# Side-chain substitutions in a minibinder against a halobacterial DUF7344 protein

The binder covered a largely helical surface of a DUF7344 domain-containing protein from Halobacteria, where a hydrophobic patch lay beside charged residues. All structures and binding effects were predicted by computation, and none was measured.

Target sequence: MVALNTVFDLLRKERRRYALYHLDQQEGTVPIEELTEQVARWEDDSEDEPTTEEYERVELSLHHTHLPKTANAEFIEYDAEAGEVNVRGTPAEFEAVLTIAEVLEDGGRSE

Starting binder, 72 residues: SEAAKRAAFLIEFIIFYLLAREEKRKNGKVTITIEDDDDVTEVTLTAEDSDNELLDYSFDYFYVYYKKYYDQ

Backbone model:
């Protein structure tokens, strides 16, 4: 059972929420490059492709800040040397809160 | 029960965010006060601030709230 305060701590940043939404939808191991691409696209919600600079900023932030933070949750493992994230055995409560966050975030962005 | 408490907490979170979002929309601003031990942080979000930013602070508020209520 995951402590609910750990869940809320992970979800305090928009970029981290986007990363977690993608990780929750994927099977197996997710490369940081794939995660970066999806997160950058979600952050740039009105436009075509994010710029190279946007991708680089997102990737650095994920690598240095957000993915290490997610590893505080025992069901998430970040292998920084391999550049890979693995989610195993996501608790039902975490999925419930993550789903709630996703719904609230979509409603706030309007269509 | 533990499950009921967690469900009630999540319902409070949802209501808090939705009320804050409506206040921001209606009055052009909303203020969230986060009291973490001896630290008091007041954040005022205006129509210029995104609803995603409001969601960030809503999670902040409830992270601190949960610590006070459940975490010893």

The binder's first helix rested on target Leu4, Phe8, Val97, Ile100 and Leu104, while its second also reached Arg12, Glu14, Arg17 and Glu105. Each mutant was made from, and compared with, the best design so far, called the incumbent. Substituted residues always belong to the binder.

## F59I+D60S+Y66E

Phe59 nestled among target Phe8, Leu11, Arg12, Arg17 and Ala101, Asp60 paired with target Arg12, and Tyr66 touched target Leu4 and Asn5. Predicted engagement of the target waned sharply. No reliable pose emerged, plausibly because two contacting rings and a salt bridge disappeared together.

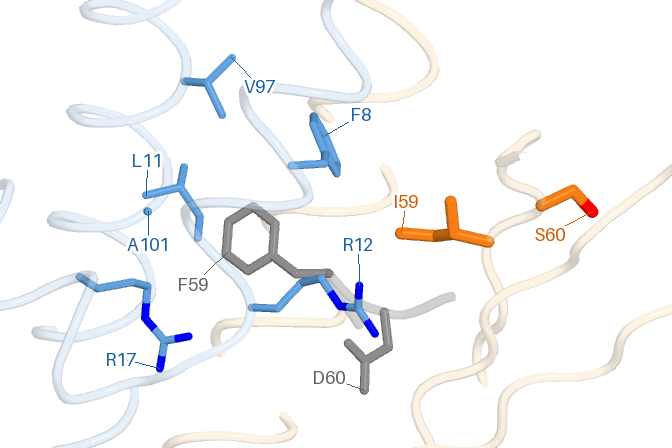
F59I+D60S overlaid on the incumbent's pose near target Phe8 and Arg12, with old side chains gray, new ones orange and target residues blue. Throughout, dashed lines are the polar contacts of just the one model drawn; the description keeps to bonds found in a majority of the models.

## D56K+F62V+D71L

Asp56 formed a salt bridge with target Arg17 and hydrogen-bonded to the Glu14 backbone; Phe62 touched target Phe8, and Asp71 grazed target Asn5. The effect was to reduce predicted binding greatly. Placement became uncertain, and lysine may have been repelled by target Arg12, Lys13 and Arg17.

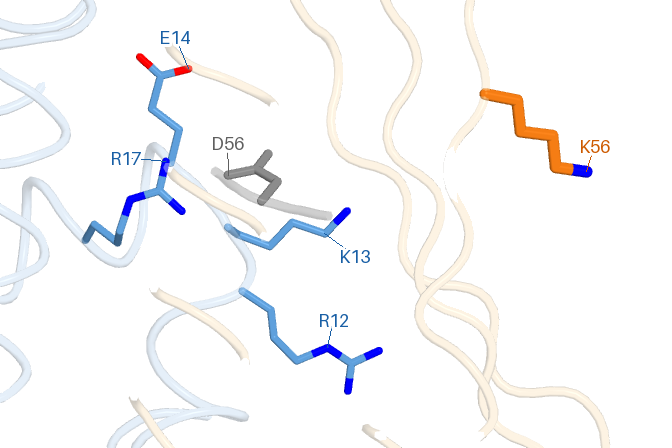
D56K overlaid on the incumbent's pose near target Lys13 and Arg17.

## R6I+F59I+Y63K

Arg6 brushed target Met1, Leu4 and Glu93, Phe59 lay between target Phe8 and Arg17, and Tyr63 covered target Asn5, Asp9 and Arg12. These substitutions made modelled binding much weaker. No dependable pose remained, and F59I again came under suspicion without being isolated.

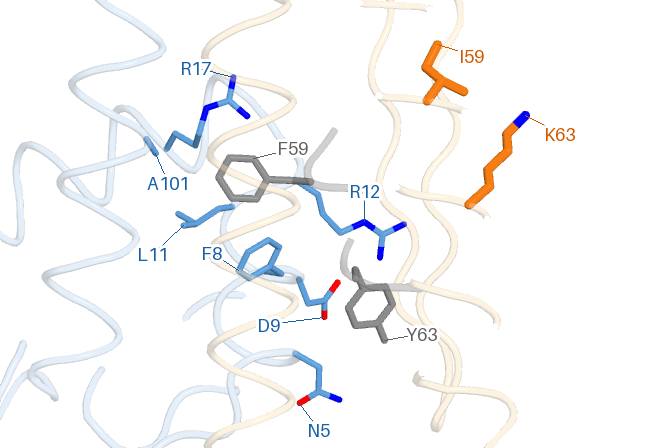
F59I+Y63K overlaid on the incumbent's pose near target Phe8, Asp9 and Arg12.

## L10V+N52L+L55M

Leu10 contacted target Leu4, Phe8 and Val97, Asn52 hydrogen-bonded to target Glu105, and Leu55 lay against target Arg17 and Glu105. Computed recognition was far poorer. The geometry was unresolved, although leucine's inability to form side-chain hydrogen bonds may have mattered at position 52.

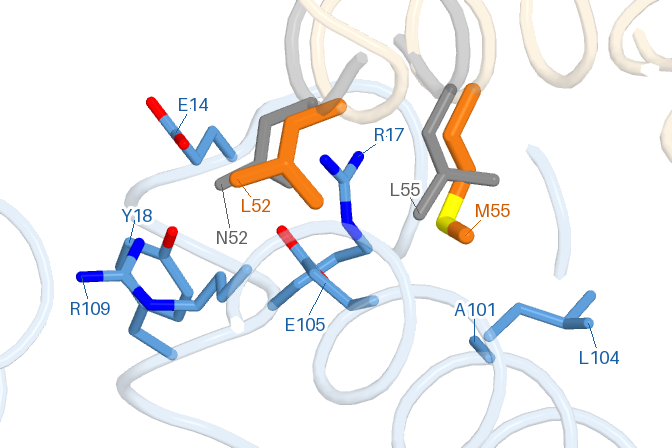
N52L+L55M near target Glu14, Arg17 and Glu105.

## D56E+Y66H

Asp56 held target Arg17 and the Glu14 backbone, while Tyr66 met target Leu4 and Asn5. This sequence was predicted to bind much more loosely, with no settled pose. Glutamate kept the charge, so its extra length or the loss of tyrosine could have been responsible.

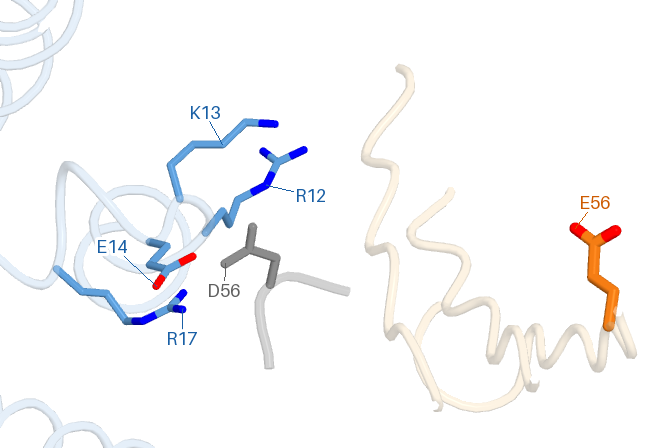
D56E overlaid on the incumbent's pose near target Glu14 and Arg17.

## R21E+L55I+D56E

Arg21 skimmed target Leu104, Gly107 and Gly108, while Leu55 and Asp56 both contacted target Arg17. Modelled engagement fell steeply, and the binder could not be placed reliably. A second loss involving D56E suggested that this site favored the shorter acid.

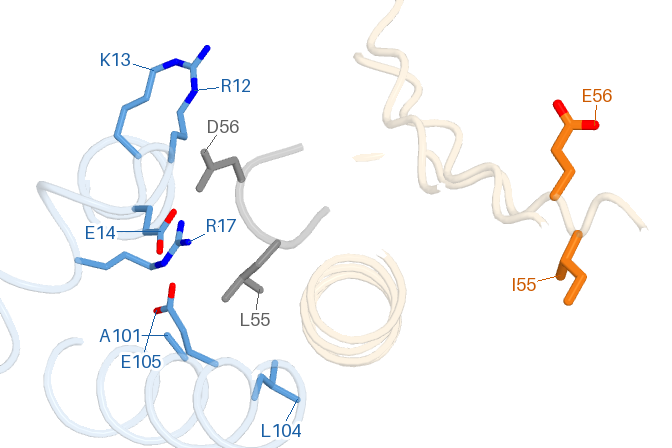
L55I+D56E overlaid on the incumbent's pose near target Arg17 and Glu105.

## L10I+L55F+F59Y

Leu10 and Phe59 shared target Phe8, and Leu55 adjoined target Arg17 and Glu105. The result was a large reduction in predicted binding. Without a trustworthy pose, crowding by the larger residues at 55 and 59 remained a conjecture.

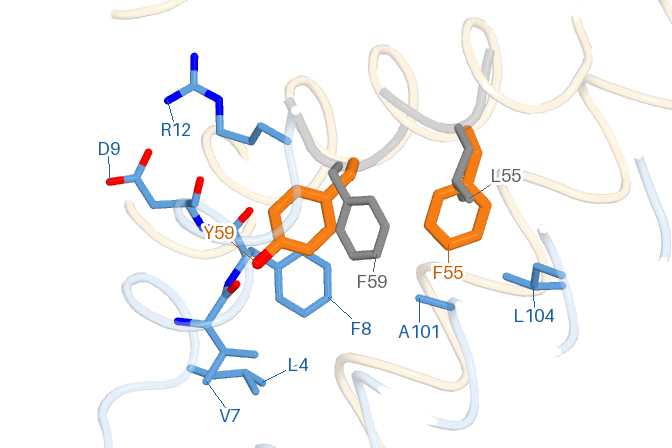
L55F+F59Y overlaid on the incumbent's pose near target Phe8 and Ala101.

## D60E+Y63A+D71L

Asp60 paired with target Arg12, Tyr63 covered target Asn5, Asp9 and Arg12, and Asp71 scarcely reached target Asn5. The combination made computed binding far weaker. No reliable contacts were available to explain why.

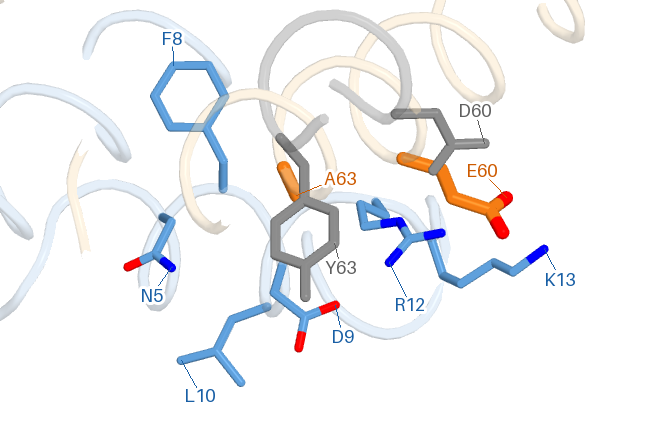
D60E+Y63A overlaid on the incumbent's pose near target Asp9 and Arg12.

## Y17R+L18Q+Y63F

Tyr17 rested on target Leu104, which binder Leu18 only grazed, and Tyr63 lay over target Asp9. Predicted recognition was poorer, and the pose was uncertain. Polar replacements at 17 and 18 may have suited the target's leucine less well.

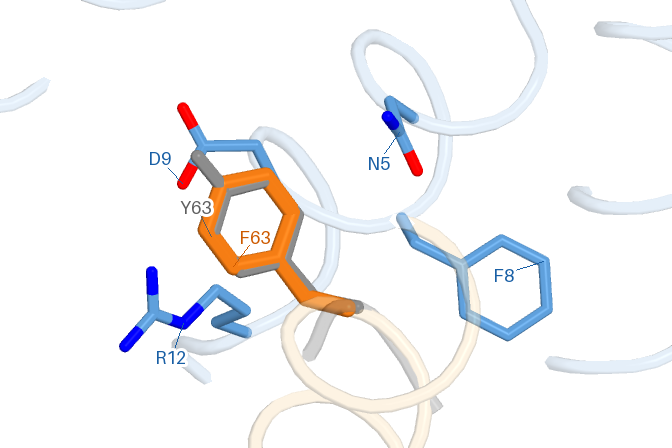
Y63F near target Asn5, Asp9 and Arg12.

## R6M+N52E

Arg6 lightly touched target Leu4 and Glu93, while Asn52 sat between target Glu14 and Glu105, hydrogen-bonding to the latter. The mutant was expected to bind more loosely. Met6 packed against target Leu4, but Glu52 lost that hydrogen bond and was probably repelled by both glutamates.

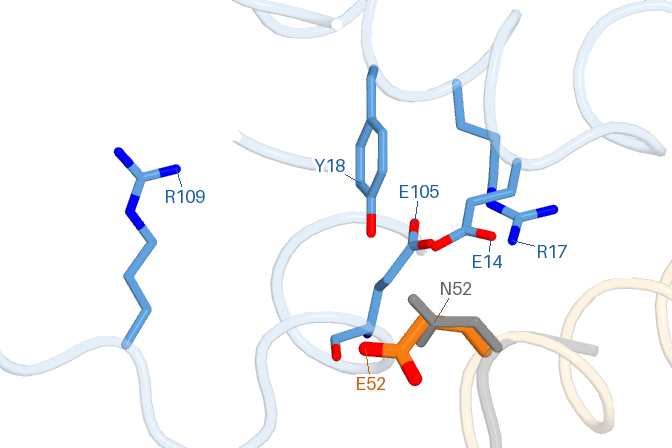
N52E near target Glu14 and Glu105.

## R6I+Y17F+D71L

Tyr17 contacted target Leu104, whereas Arg6 and Asp71 made only marginal contacts. Computed engagement waned markedly. No clear pose emerged, and the modest original contacts did not explain so large a loss.

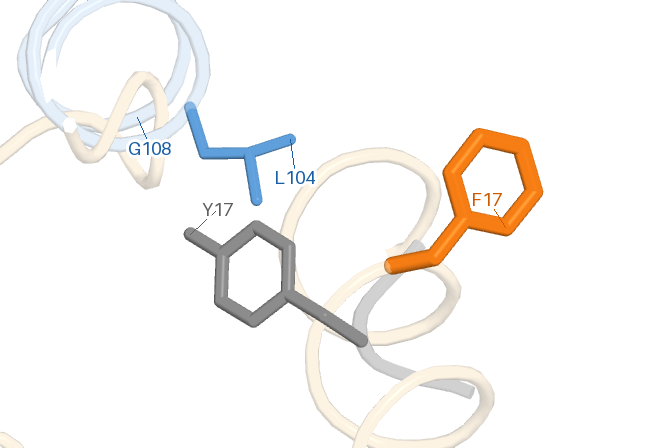
Y17F overlaid on the incumbent's pose near target Leu104 and Gly108.

## Y17F+N52S

In the starting design, still the incumbent, Tyr17 met target Leu104 and Asn52 hydrogen-bonded to target Glu105. The pair boosted predicted binding and was carried forward. Phe17 kept its contact, while Ser52 hydrogen-bonded to both Tyr18 and Glu105 of the target. Binder Leu55 and Phe59 gained target Ala101 and Val97, respectively, suggesting that the smaller serine let the helix settle closer.

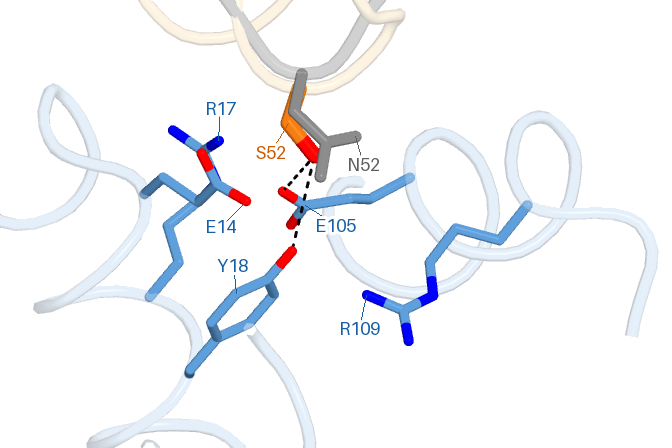
N52S near target Arg17, Tyr18 and Glu105.

## R6N+I11R+D39T

Arg6 now touched target Leu4 and formed a salt bridge with Glu93; binder Ile11 and Asp39 had no consistent target contact. The substitutions made modelled binding stronger and were retained. Asn6 kept only target Leu4, and Arg11 and Thr39 stayed off the interface, so contacts did not explain the gain.

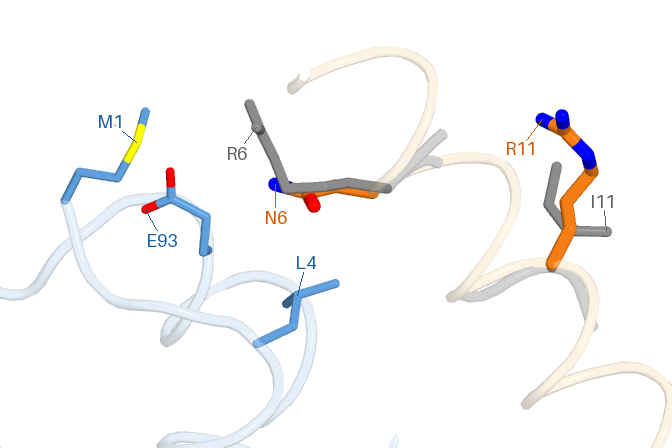
R6N+I11R with target Met1, Leu4 and Glu93.

## L18R+D60E+D71L

Leu18 grazed target Leu104, Asp60 paired with target Arg12, and Asp71 lacked a stable partner. Predicted recognition was better, and this mutant became the incumbent. Arg18 stayed marginal and Glu60 only brushed target Arg12, but Leu71 packed against target Asn5, perhaps offsetting the lost salt bridge.

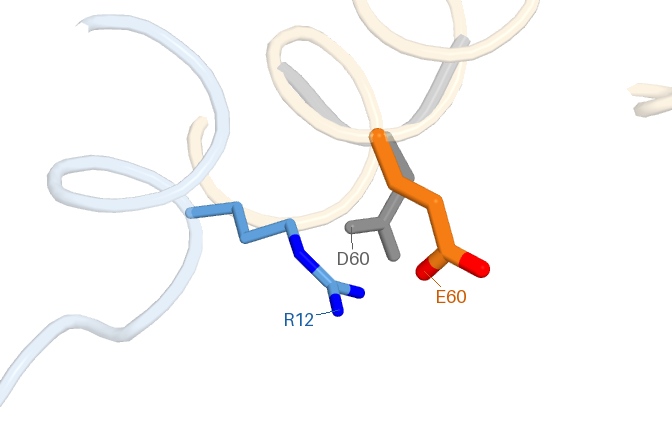
D60E near target Arg12.

## F9W+E60D+F62H

Phe9 touched target Leu4 and Phe8, Phe62 also met target Phe8, and Glu60 skimmed target Arg12. The sequence was predicted to bind far more loosely, without a credible pose. Because earlier incumbents carried Asp60, disturbed packing around target Phe8 seemed the likelier cause.

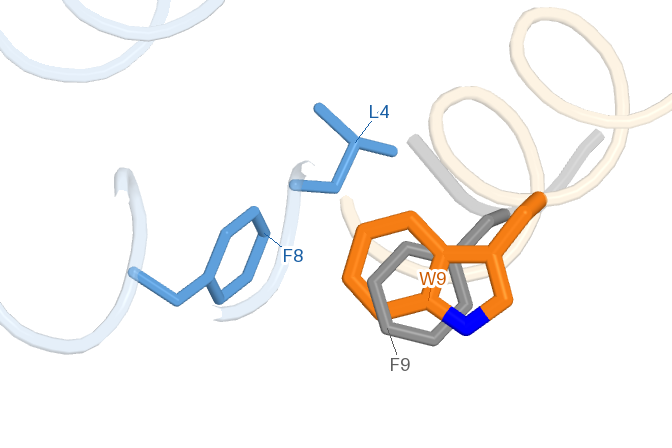
F9W overlaid on the incumbent's pose near target Leu4 and Phe8.

## I15R+F59L

Ile15 lay off the interface, whereas Phe59 contacted target Phe8, Leu11, Arg12, Arg17, Val97 and Ala101. Modelled engagement persisted about unchanged, and the incumbent stayed. Leu59 retained target Phe8, Leu11 and Arg12, binder Phe13 shifted from target Phe8 to Leu104, and binder Ser52 lost packing against target Glu105. A ring at 59 thus appeared dispensable in this background.

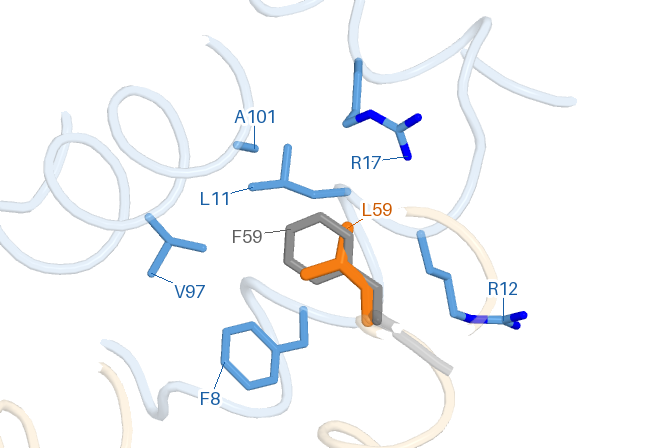
F59L near target Phe8, Leu11 and Val97.

## A3E+Y63A+Y69R

Tyr63 rested on target Asn5 and Asp9, while Ala3 and Tyr69 made no lasting target contact. The net effect was to boost computed binding, and all three were kept. Ala63 met target Phe8 and Asp9, and binder Glu60 formed a salt bridge with target Arg12, possibly given room by the ring's removal. D60E+Y63A+D71L had fared badly in the starting design, so its effect apparently depended on the surrounding sequence.

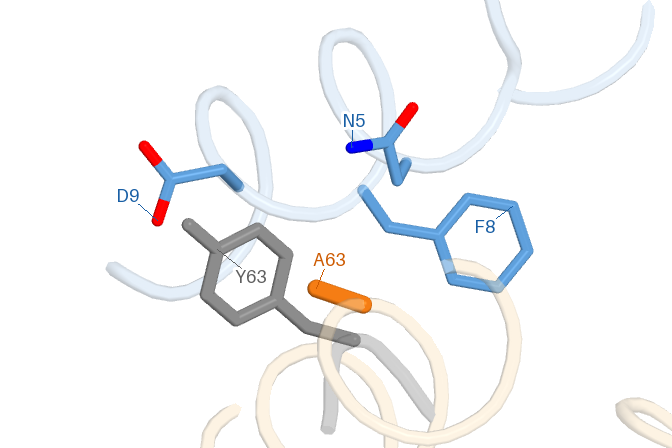
Y63A near target Asn5, Phe8 and Asp9.

## N6I+A63K

Asn6 touched target Leu4, and Ala63 touched target Phe8 and Asp9. The pair made predicted binding weaker. Ile6 added target Glu93, and Lys63 paired with target Asp9 but approached the positive Arg12. Binder Phe9 and Leu10 lost target Leu4, and binder Phe13 traded target Phe8 for Leu104, so repulsion and poorer packing probably outweighed the new salt bridge.

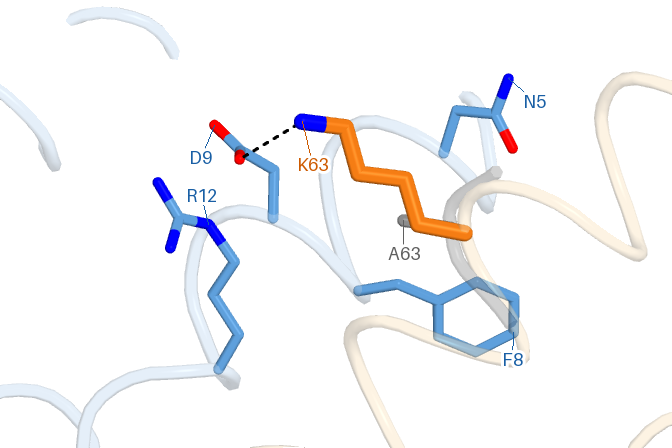
A63K near target Asp9 and Arg12.

## N6S+L10W+L55D

Asn6 met target Leu4, Leu10 contacted target Leu4, Phe8, Val97 and Ile100, and Leu55 lay against target Arg17, Ala101 and Glu105. Computed recognition was far poorer. Ser6 lost its contact, Trp10 lost target Phe8, and Asp55 sat near target Glu105, which no longer hydrogen-bonded to binder Ser52. Repulsion and bulk likely shifted the binder, despite added packing against target Leu104.

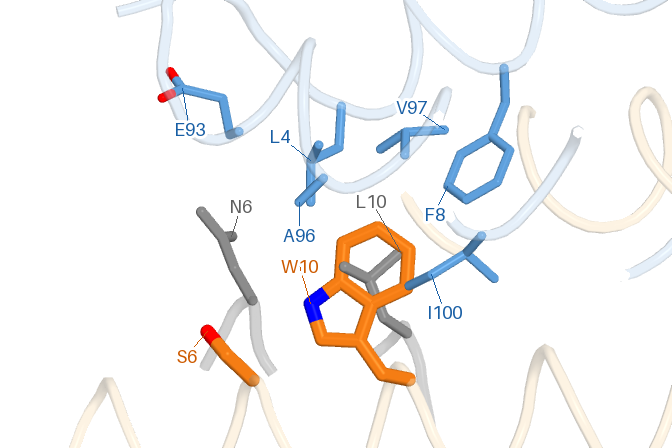
N6S+L10W near target Leu4, Phe8 and Val97.

## The resulting design and the target's preferences

The best design combined Y17F+N52S, R6N+I11R+D39T, L18R+D60E+D71L and A3E+Y63A+Y69R. It was predicted to bind far better than the starting design, through a confidently modelled interface that included a salt bridge from binder Arg25 to target Glu111.

Final binder: SEEAKNAAFLREFIIFFRLAREEKRKNGKVTITIEDDDTVTEVTLTAEDSDSELLDYSFEYFAVYYKKRYLQ

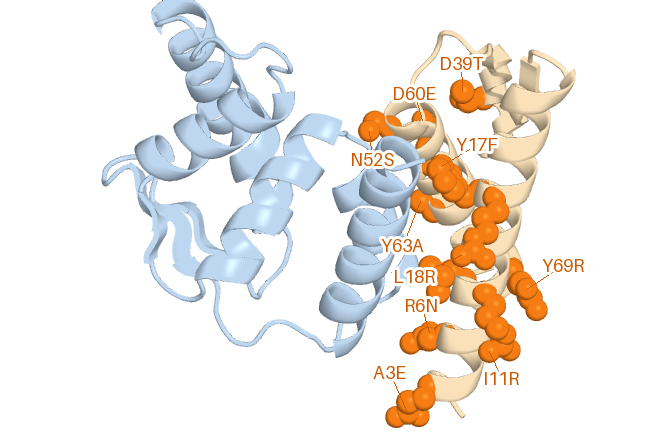
The final complex, with the target pale blue, the binder pale orange and substituted side chains as orange spheres.

Since substitutions came in groups, preferences at single positions remained inferences. The predictions favored a hydrophobic binder face of Phe9, Leu10, Phe13, Ile14, Phe17, Phe62 and Tyr66 over the patch running from target Leu4 and Phe8 to Ile100 and Leu104. Binder Leu55 and Phe59 extended this face, with leucine tolerated at 59.

Along the charged edge, they favored a small hydrogen-bond donor at binder position 52 for target Glu105, aspartate at 56 for target Arg17 and the Glu14 backbone, and an acid at 60 for target Arg12, accompanied in the improved background by alanine at 63. They disfavored combinations that put acids at 52 or 55, lysine at 56 or 63, glutamate at 56, or isoleucine or tyrosine at 59, as well as those that reshaped positions 9, 10 and 62 around target Phe8.